# An antibody Fv against a FadR family regulator

A single histidine, the only aromatic residue in the site, sits on a strand beside a largely helical surface. The target is a FadR family transcriptional regulator from Nordella sp. HKS 07, possibly one domain of it. Every structure here is a computed model, and every outcome is a prediction rather than a measurement.

Target sequence: MRQVSERTARKSKVKLQAIAGALQPVNAGVAQSVVEQILDLVRTGMLRSGDRLPSERELIEILNISRPSLREAIRALSTLGVVETHHGGGGLCHRP

Starting Fv: VH: QVQLVQSGAEVKKPGASVKVSCKASGYTSPYYSIHWVRQAPGQGLEWIGKIRPGDGKTHFNQKFEDRATLTVDRSTSTVYMELSSLRSEDTAVYYCAKPEAIGSAYWGQGTTVTVSS VL: DIQMTQSPSSLSASVGDRVTITCRTSGNILGLLAWYQQKPGKAPKLLIYNAKRLQDAVPSRFSGSGSGTDYTLTISSLQPEDFATYYCQHHFELPDTFGGGTKVEIK

The two are predicted to dock like this:
């Protein structure tokens, strides 16, 4: 039980790091560029059901964007049903 | 290969209902909705609504909300669109479609529904 | 509701011409836009998703661009098989409305 739990947590951490590494800083059209990048991860299969996105704070740093721009993008993706945000600003998950 | 196969053509009288089926086959992502779109003769595409087969959650174009019903039979991978209180202007080809992420990558062959007295 | 204004409604062009079709939206859709090709008697075929991504097996002469409220489908060198009607559709908010279509006729 403990070994299986630790192995599962390690796999999730590796997947999260791979997802974070595939994201790129945004230059123009900030919210649209974020939407575009997340949808590309879904289409290529890097982001799948149950996967976590980096936290809001991490995404702001990785993408080099303002918090309002990120929230606009996340709202659009949430409305589309691609992501689900959790209370407290924890990790974001790709939903079916 | 994902395929969407729809039920055959229907001829109905005003005031009747029609129920069109859309069966998905091949590998499909569990992260999808089935959309319904219609096209009247010589006209453009009109979005009717969508259903998420996993939980049956539906959304409708307000224009159809009072008359359209979407249901799913998960055991057969079949979605149904029912349109009630038919009028002559409901004469159209009805399509089901499935997105891959954004944009409907897979389309049924269409079901012609003719409403005439 | 987001309204989609597609232009022109029709056009005629010669094989080899560059064709440009536009789709304007009543509000920012953040690039959540698809382009479809439809031939008579057939279901629509997805060409472009996310405003600018080419769908698998679609010829590279098709491209999409745009941001915010203005989007463009371009056919760089029109071919005889490109005779069709083209539609845009957004996926930003419900309902996922379509543009009115652009009929492309080959001279």
């Amino acid at each position: 039980m403990r070994q299986v739990s630790e192995r599962t947590a390690r796999k999730s951490k590796v997947k999260l790091q791979a997802i974070a590494g595939a994201l790129q800083p945004v230059n123009a059209g900030v919210a649209q560029s974020v939407v575009e990048q997340i949808l590309d991860l879904v289409r290529t299969g890097m982001l799948r059901s149950g996967d976590r996105l980096p936290s809001e704070r991490e995404l702001i740093e990785i993408l080099n964007i303002s918090r309002p721009s990120l929230r606009e993008a996340i709202r659009a993706l949430s409305t589309l049903g691609v992501v689900e945000t959790h209370h407290g600003g924890g990790g974001l998950c790709h939903r079916p | 290969q994902v395929q969407l196969v729809q039920s055959g053509a229907e001829v109905k009288k005003p005031g009747a209902s029609v129920k069109v089926s859309c069966k998905a086959s091949g590998y499909t992502s569990p992260y999808y909705s089935i959309h319904w779109v219609r096209q009247a003769p010589g006209q453009g595409l009109e979005w009717i609504g969508k259903i998420r087969p996993g939980d049956g959650k539906t959304h409708f174009n307000q224009k159809f909300e009072d008359r359209a019903t979407l249901t799913v039979d998960r055991s057969t991978s079949t979605v149904y669109m029912e349109l009630s209180s038919l009028r002559s202007e409901d004469t159209a080809v009805y399509y089901c479609a499935k997105p891959e992420a954004i944009g409907s990558a897979y389309w049924g062959q269409g079901t012609t529904v003719t409403v005439s007295s | 509701d987001i309204q989609m204004t597609q232009s022109p409604s029709s056009l005629s062009a010669s094989v080899g011409d560059r064709v440009t079709i536009t789709c304007r939206t009543s509000g920012n859709i953040l690039g959540l836009l698809a382009w479809y090709q439809q031939k008579p008697g057939k279901a629509p075929k997805l060409l472009i998703y996310n405003a600018k991504r080419l769908q698998d097996a679609v010829p590279s002469r098709f491209s999409g661009s745009g941001s915010g409220t203005d989007y463009t489908l371009t056919i760089s060198s029109l071919q005889p098989e490109d005779f069709a009607t083209y539609y845009c559709q957004h996926h930003f908010e419900l309902p996922d409305t379509f543009g009115g279509g652009t009929k492309v006729e080959i001279k």

H: and L: mark the binder's heavy and light chains, and unprefixed residues belong to the target. Numbering is sequential along each chain. Each round mutates the template, meaning the best design so far, and is compared with it.

## The CDR loops of both chains

Round 1. Do H:R52H, L:L30I and L:Y49L make this a weaker binder?

Prediction: Yes, weaker. The mutations shorten a basic CDR-H2 side chain, move a branch point in CDR-L1 and remove a framework ring. Neither this variant nor the starting design can be placed reliably on the target, so contacts offer no explanation.

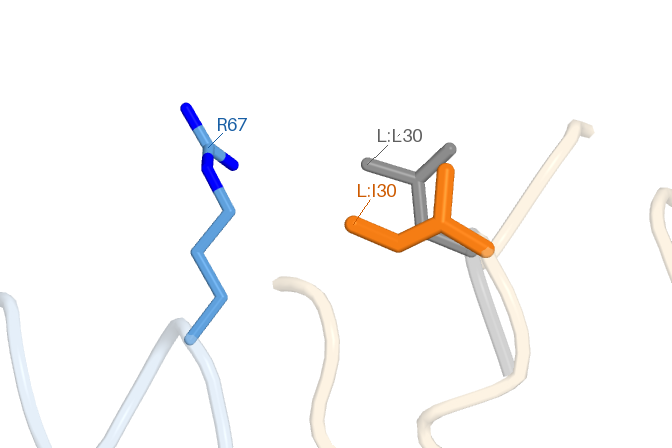
L:L30I near R67, with the old binder laid onto the new pose; close-ups show old side chains gray, new ones orange and target residues blue. In every panel, a dashed line is a polar contact in that particular model; the description keeps to bonds found in a majority of the models.

Round 2. What do H:Y31N, H:E100D and L:E93W do to affinity?

Prediction: They reduce it. CDR-H1 loses a ring, a CDR-H3 acid shortens and a CDR-L3 acid becomes a bulky aromatic. The binding mode remains uncertain, as does the cause.

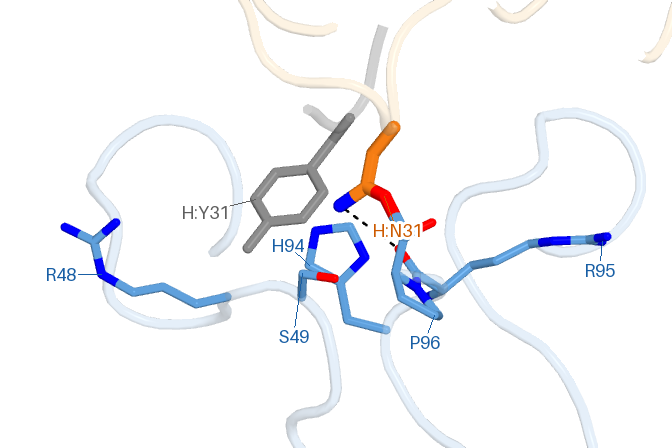
H:Y31N with R48, S49, H94, R95 and P96.

Round 3. Is the variant with L:L30F, L:R53K and L:D56N a stronger binder?

Prediction: No, it is weaker. CDR-L1 gains a ring, while CDR-L2 swaps one base for another and loses a negative charge. There are still no dependable contacts to interpret.

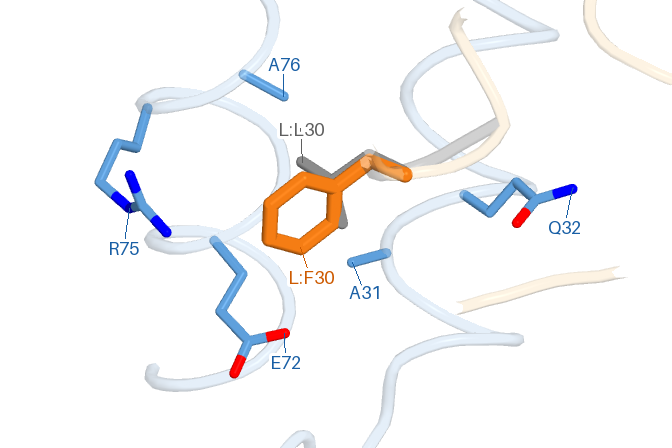
L:L30F near A31, Q32, E72, R75 and A76, with the old binder laid onto the new pose.

Round 4. Is the binder improved by H:P30W, L:L30W and L:H91W?

Prediction: It appears not; binding worsens. Tryptophans in CDR-H1, CDR-L1 and CDR-L3 offer plenty of surface to bury, yet no clear docking emerges. The starting design remains the template.

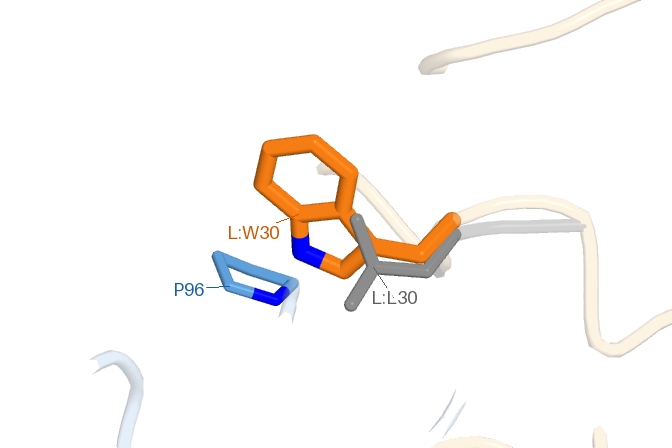
L:L30W near P96, with the old binder laid onto the new pose.

Round 5. How do H:A101I, H:I102L and L:L94P affect recognition of the target?

Prediction: Recognition improves, and a well-defined complex appears. In CDR-H3, H:I101 rests against V42 and R43, and H:L102 against L80. L:P94 in CDR-L3 only grazes T79. Aliphatic side chains plausibly suit this greasy patch, though no single mutation can take the credit. All three enter the template.

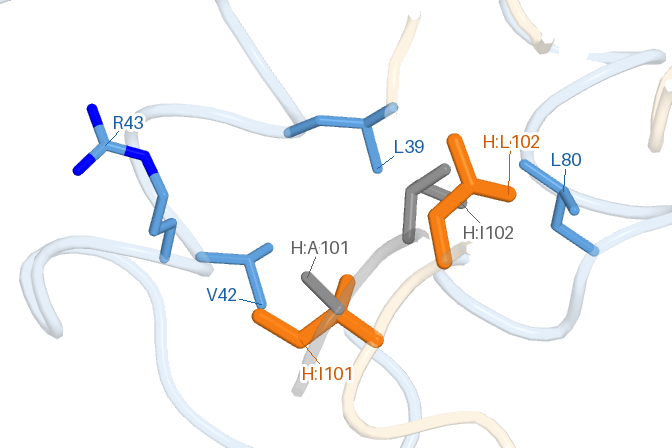
H:A101I and H:I102L with L39, V42, R43 and L80.

## The light-chain loops and the target helices

Round 6. Do L:L30P, L:G31K and L:L32I leave binding unchanged?

Prediction: No, binding drops sharply, and the docking becomes uncertain. In the template's CDR-L1, L:L30 nestles against A31, Q32, V35 and E72, the L:G31 backbone hydrogen-bonds to Q32, and L:L32 covers V35 and L80. Reshaping all three probably spoils a close fit.

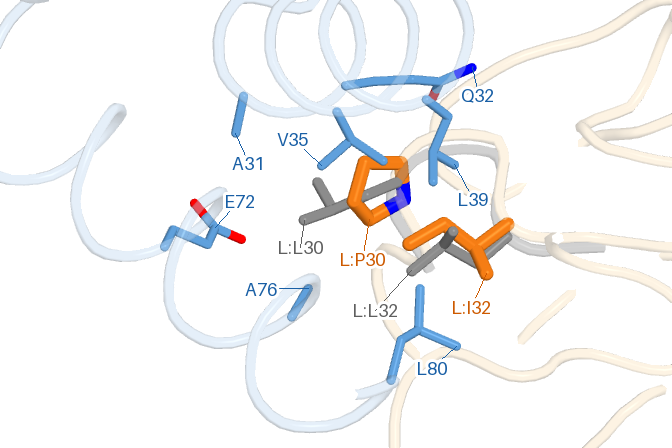
L:L30P and L:L32I laid onto the earlier pose, with A31, Q32, V35, L39, E72, A76 and L80.

Round 7. Does L:L32S alone weaken the binder?

Prediction: Yes, greatly. The leucine spans V35 and L80, linking two helical stretches, and with serine the model no longer settles on a binding mode. A small polar side chain presumably leaves those hydrophobic residues uncovered.

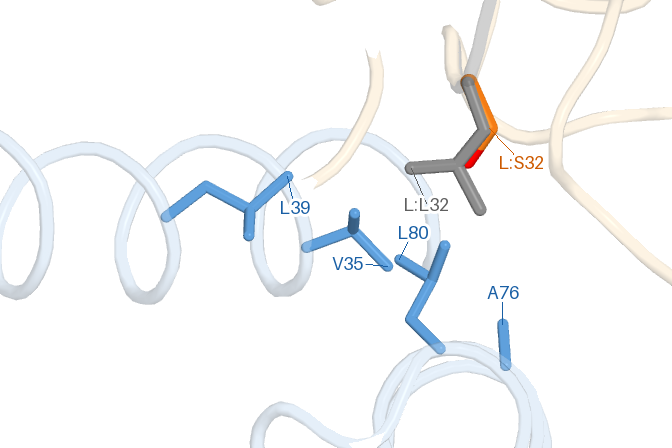
L:L32S laid onto the earlier pose, with V35, L39, A76 and L80.

Round 8. What does L:R53V do to affinity?

Prediction: It reduces it. This CDR-L2 arginine forms a salt bridge with D40, despite lying near the positive R43. Valine loses the bridge and merely brushes R43, while H:Y31 shifts from H94 to P96. The bridge seems worth more than relief from the repulsion.

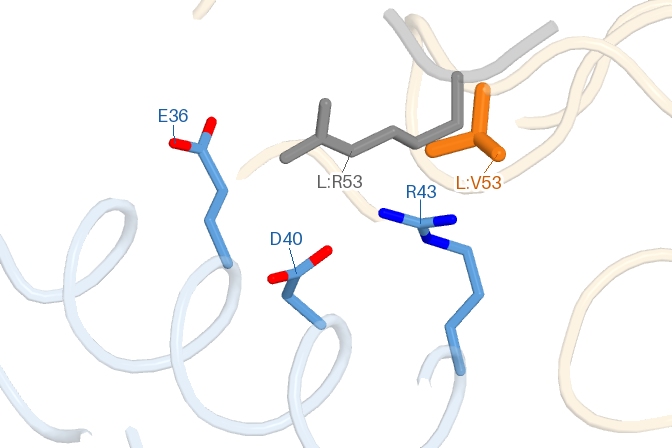
L:R53V with E36, D40 and R43.

Round 9. Is the L:L30M variant a stronger binder?

Prediction: No, it is far weaker. The leucine's fit against A31, Q32, V35 and E72 gives way to an uncertain placement of the whole binder. Methionine is also hydrophobic, but longer and unbranched, which suggests that shape matters here.

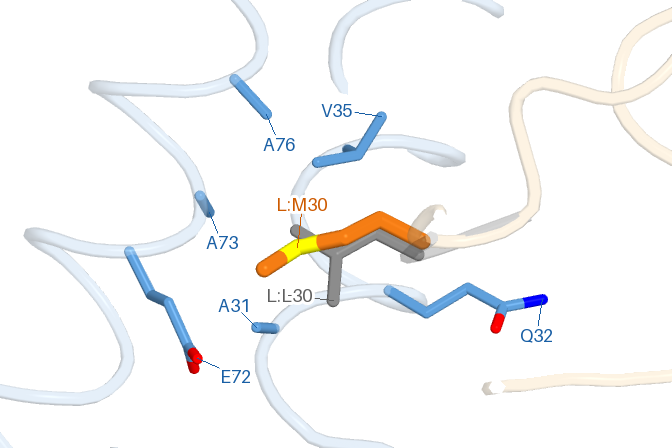
L:L30M with A31, Q32, V35, E72, A73 and A76.

Round 10. Is the binder improved by L:F92L?

Prediction: It appears not; binding stays about the same. The CDR-L3 phenylalanine leans on A76, whereas leucine makes only glancing contact with A76 and T79. That ring contact seems to contribute little. The template keeps phenylalanine.

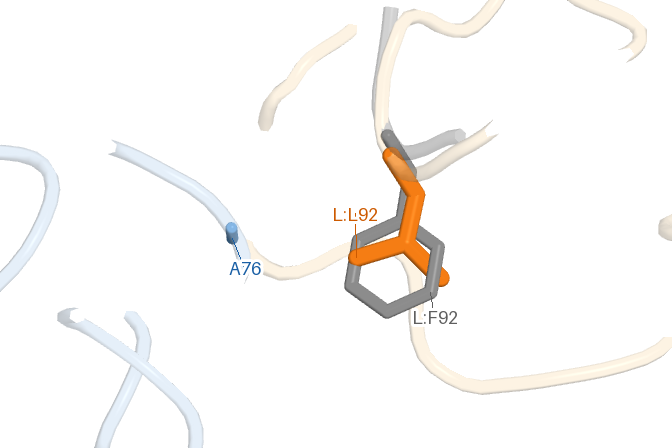
L:F92L with A76.

## CDR-H3 and the light-chain loops

Round 11. How does H:P99V affect recognition?

Prediction: Recognition improves greatly. Neither residue at this CDR-H3 position keeps in touch with the target, but the binder shifts. H:I101 moves from V42 to V82, H:L102 picks up V42, and H:Y31 moves from H94 to P96, which H:Y32 releases. Removing proline's backbone constraint may let the loop seat better. H:V99 joins the template.

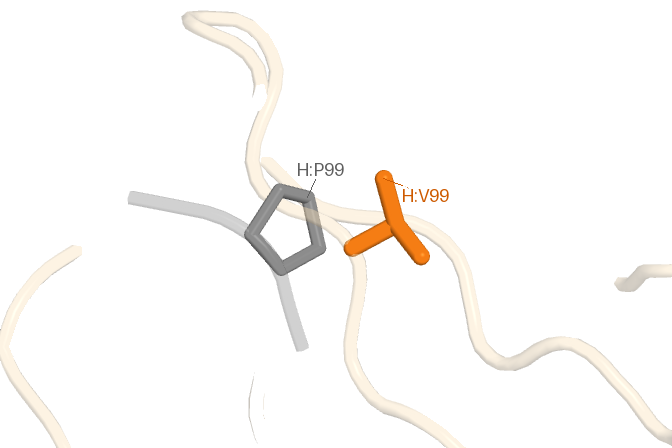
H:P99V, with no target residue close enough to draw.

Round 12. Do L:G31F, L:R53K and L:F92Y leave binding unchanged?

Prediction: No, binding falls steeply. L:F31 lies against Q32, V35 and E36, but glycine's backbone bond to Q32 is gone. L:K53 loses the D40 bridge while staying near R43. L:Y92 keeps A76, rests on R75 and hydrogen-bonds to E72 and R75, and L:P94 closes on T79.

Three other links break: L:L30 with V35, the L:K52 salt bridge with E36, and the L:G68 backbone bond with Q32. The ring at L:31 may wedge the light chain away, although its effect is not isolated.

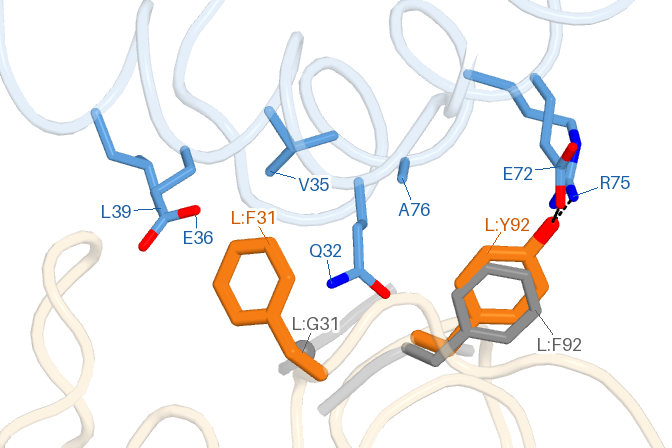
L:F92Y and L:G31F with Q32, V35, E36, L39, E72, R75 and A76.

Round 13. Do L:G31A, L:L32A and L:P94V make a weaker binder?

Prediction: Yes, much weaker, with no reliable docking. The template's residues bond to Q32, cover V35 and L80, and skim T79, respectively. Shrinking L:L32 could be enough, given the serine result, but the other mutations may contribute.

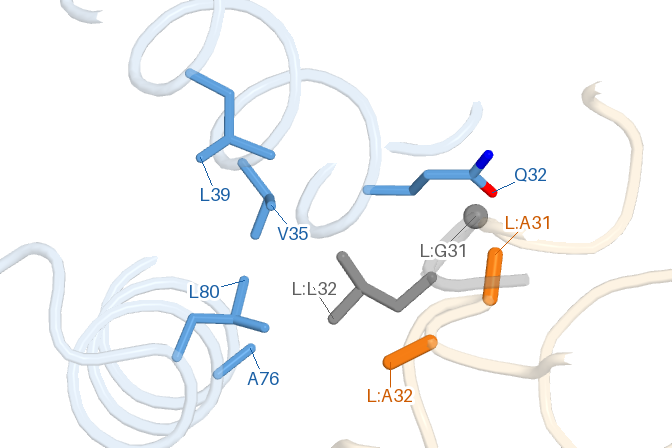
L:L32A and L:G31A with Q32, V35, L39, A76 and L80.

Round 14. What does L:H91T do to affinity?

Prediction: It lowers it. Histidine and threonine at this CDR-L3 position both touch L80 only lightly, and H:I101 even gains contact with G81. The contacts do not explain the loss.

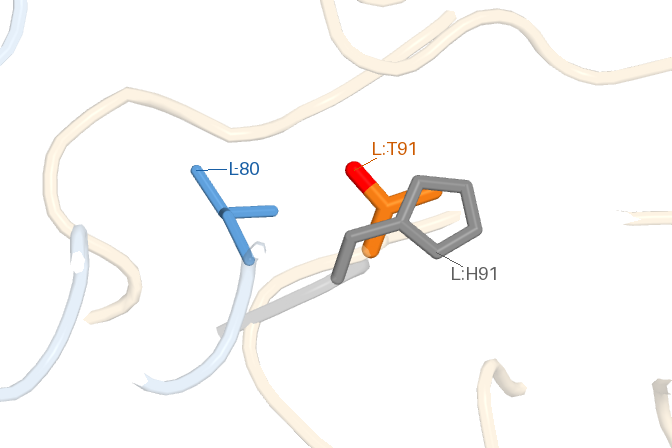
L:H91T with L80.

Round 15. Is the L:L32Q variant a stronger binder?

Prediction: No, it is far weaker. Leucine's firm contact with V35 and L80 becomes a faint touch on V35, L39 and L80, and L:F92 leaves A76. H:I101 gains L80 and G81, and L:Y71 hydrogen-bonds to Q32, without making up the loss. Glutamine is near leucine in size, so its polar tip is the likely problem.

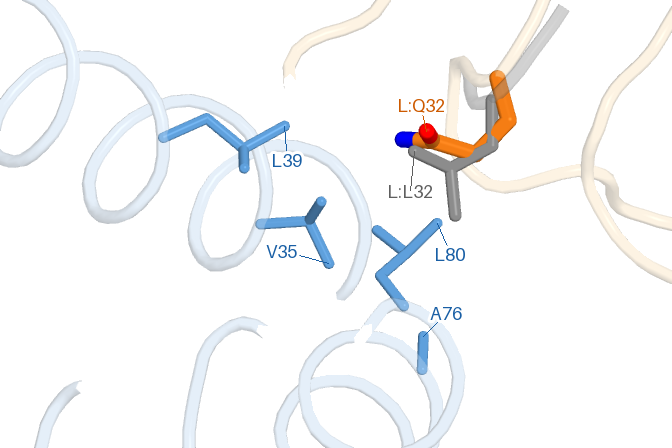
L:L32Q with V35, L39, A76 and L80.

Round 16. Is the binder improved by H:I101V, L:L30F and L:P94K?

Prediction: It appears not; binding worsens greatly. H:V101 trades isoleucine's hold on V82 for slight contact with L80 and V82. L:F30 keeps A31 and E72 and reaches A76, but gives up Q32 and V35. L:K94 loses proline's light touch on T79. Although L:R53 now rests on R43 and L:Y71 bonds to Q32, looser packing in two loops probably outweighs these gains.

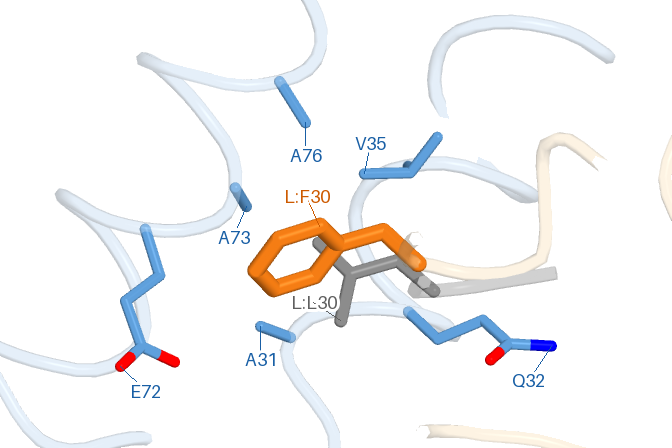
L:L30F with A31, Q32, V35, E72, A73 and A76.

## The arginines at the rim

Round 17. How do H:G54E, H:L102V and L:F92Y affect recognition?

Prediction: Recognition improves. In CDR-H2, where glycine has no lasting contact, H:E54 forms a salt bridge with R95. H:V102 keeps V42 and R43 but loses L39. L:Y92 retains A76 and adds a hydrogen bond to R75. H:Y31 also settles against S49, and H:I101 against G81.

Polar partners for two arginines are a plausible reason, though the mutations are not tested singly. All three enter the template.

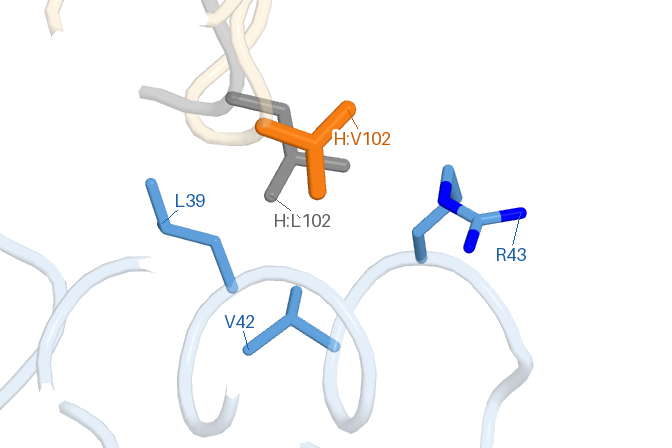
H:L102V with L39, V42 and R43.

Round 18. Does L:E93Y leave binding unchanged?

Prediction: No, binding goes down. This CDR-L3 glutamate forms a salt bridge with R75, while tyrosine instead lies against R75 and T79. The added surface apparently cannot replace the charge pairing.

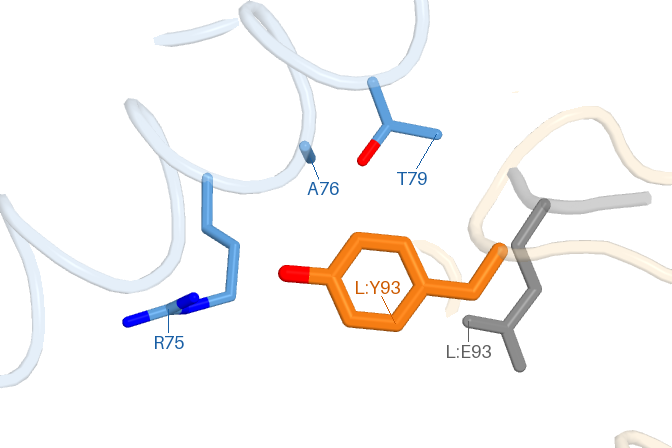
L:E93Y with R75, A76 and T79.

## The whole interface

The best design comes from round 17. It has a well-defined modelled interface and is predicted to bind far better than the start. It carries H:G54E, H:P99V, H:A101I, H:I102V, L:F92Y and L:L94P.

Its sequence: VH: QVQLVQSGAEVKKPGASVKVSCKASGYTSPYYSIHWVRQAPGQGLEWIGKIRPEDGKTHFNQKFEDRATLTVDRSTSTVYMELSSLRSEDTAVYYCAKVEIVGSAYWGQGTTVTVSS VL: DIQMTQSPSSLSASVGDRVTITCRTSGNILGLLAWYQQKPGKAPKLLIYNAKRLQDAVPSRFSGSGSGTDYTLTISSLQPEDFATYYCQHHYEPPDTFGGGTKVEIK

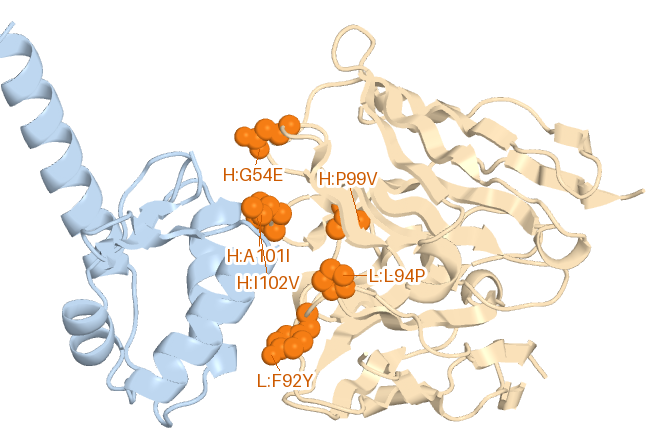
The final complex, with the target pale blue, the binder pale orange and side chains that differ from the start as orange spheres.

At the hydrophobic centre, the predictions favor aliphatic side chains of the right shape: L:L30 against A31, Q32, V35 and E72, L:L32 across V35 and L80, H:I101 on G81 and V82, and H:V102 on V42 and R43. Behind them, valine is preferred to proline at H:99. Q32 bonds to the backbones of L:G31, L:G66 and L:G68. Every replacement of L:G31 fares poorly, though always alongside other mutations.

Around the rim, the models favor opposite charges: L:K52 for E36, L:R53 for D40, L:E93 for R75 and H:E54 for R95, where H:R52 also lies close despite its like charge. Tyrosines complete the edge, with L:Y92 at R75 and A76, H:Y31 at S49 and P96, and L:Y49 at R43.

The predictions argue against small or polar residues at L:32, methionine and probably rings at L:30, bulk at L:31, threonine at L:91, and trading the D40 or R75 salt bridge for an uncharged side chain.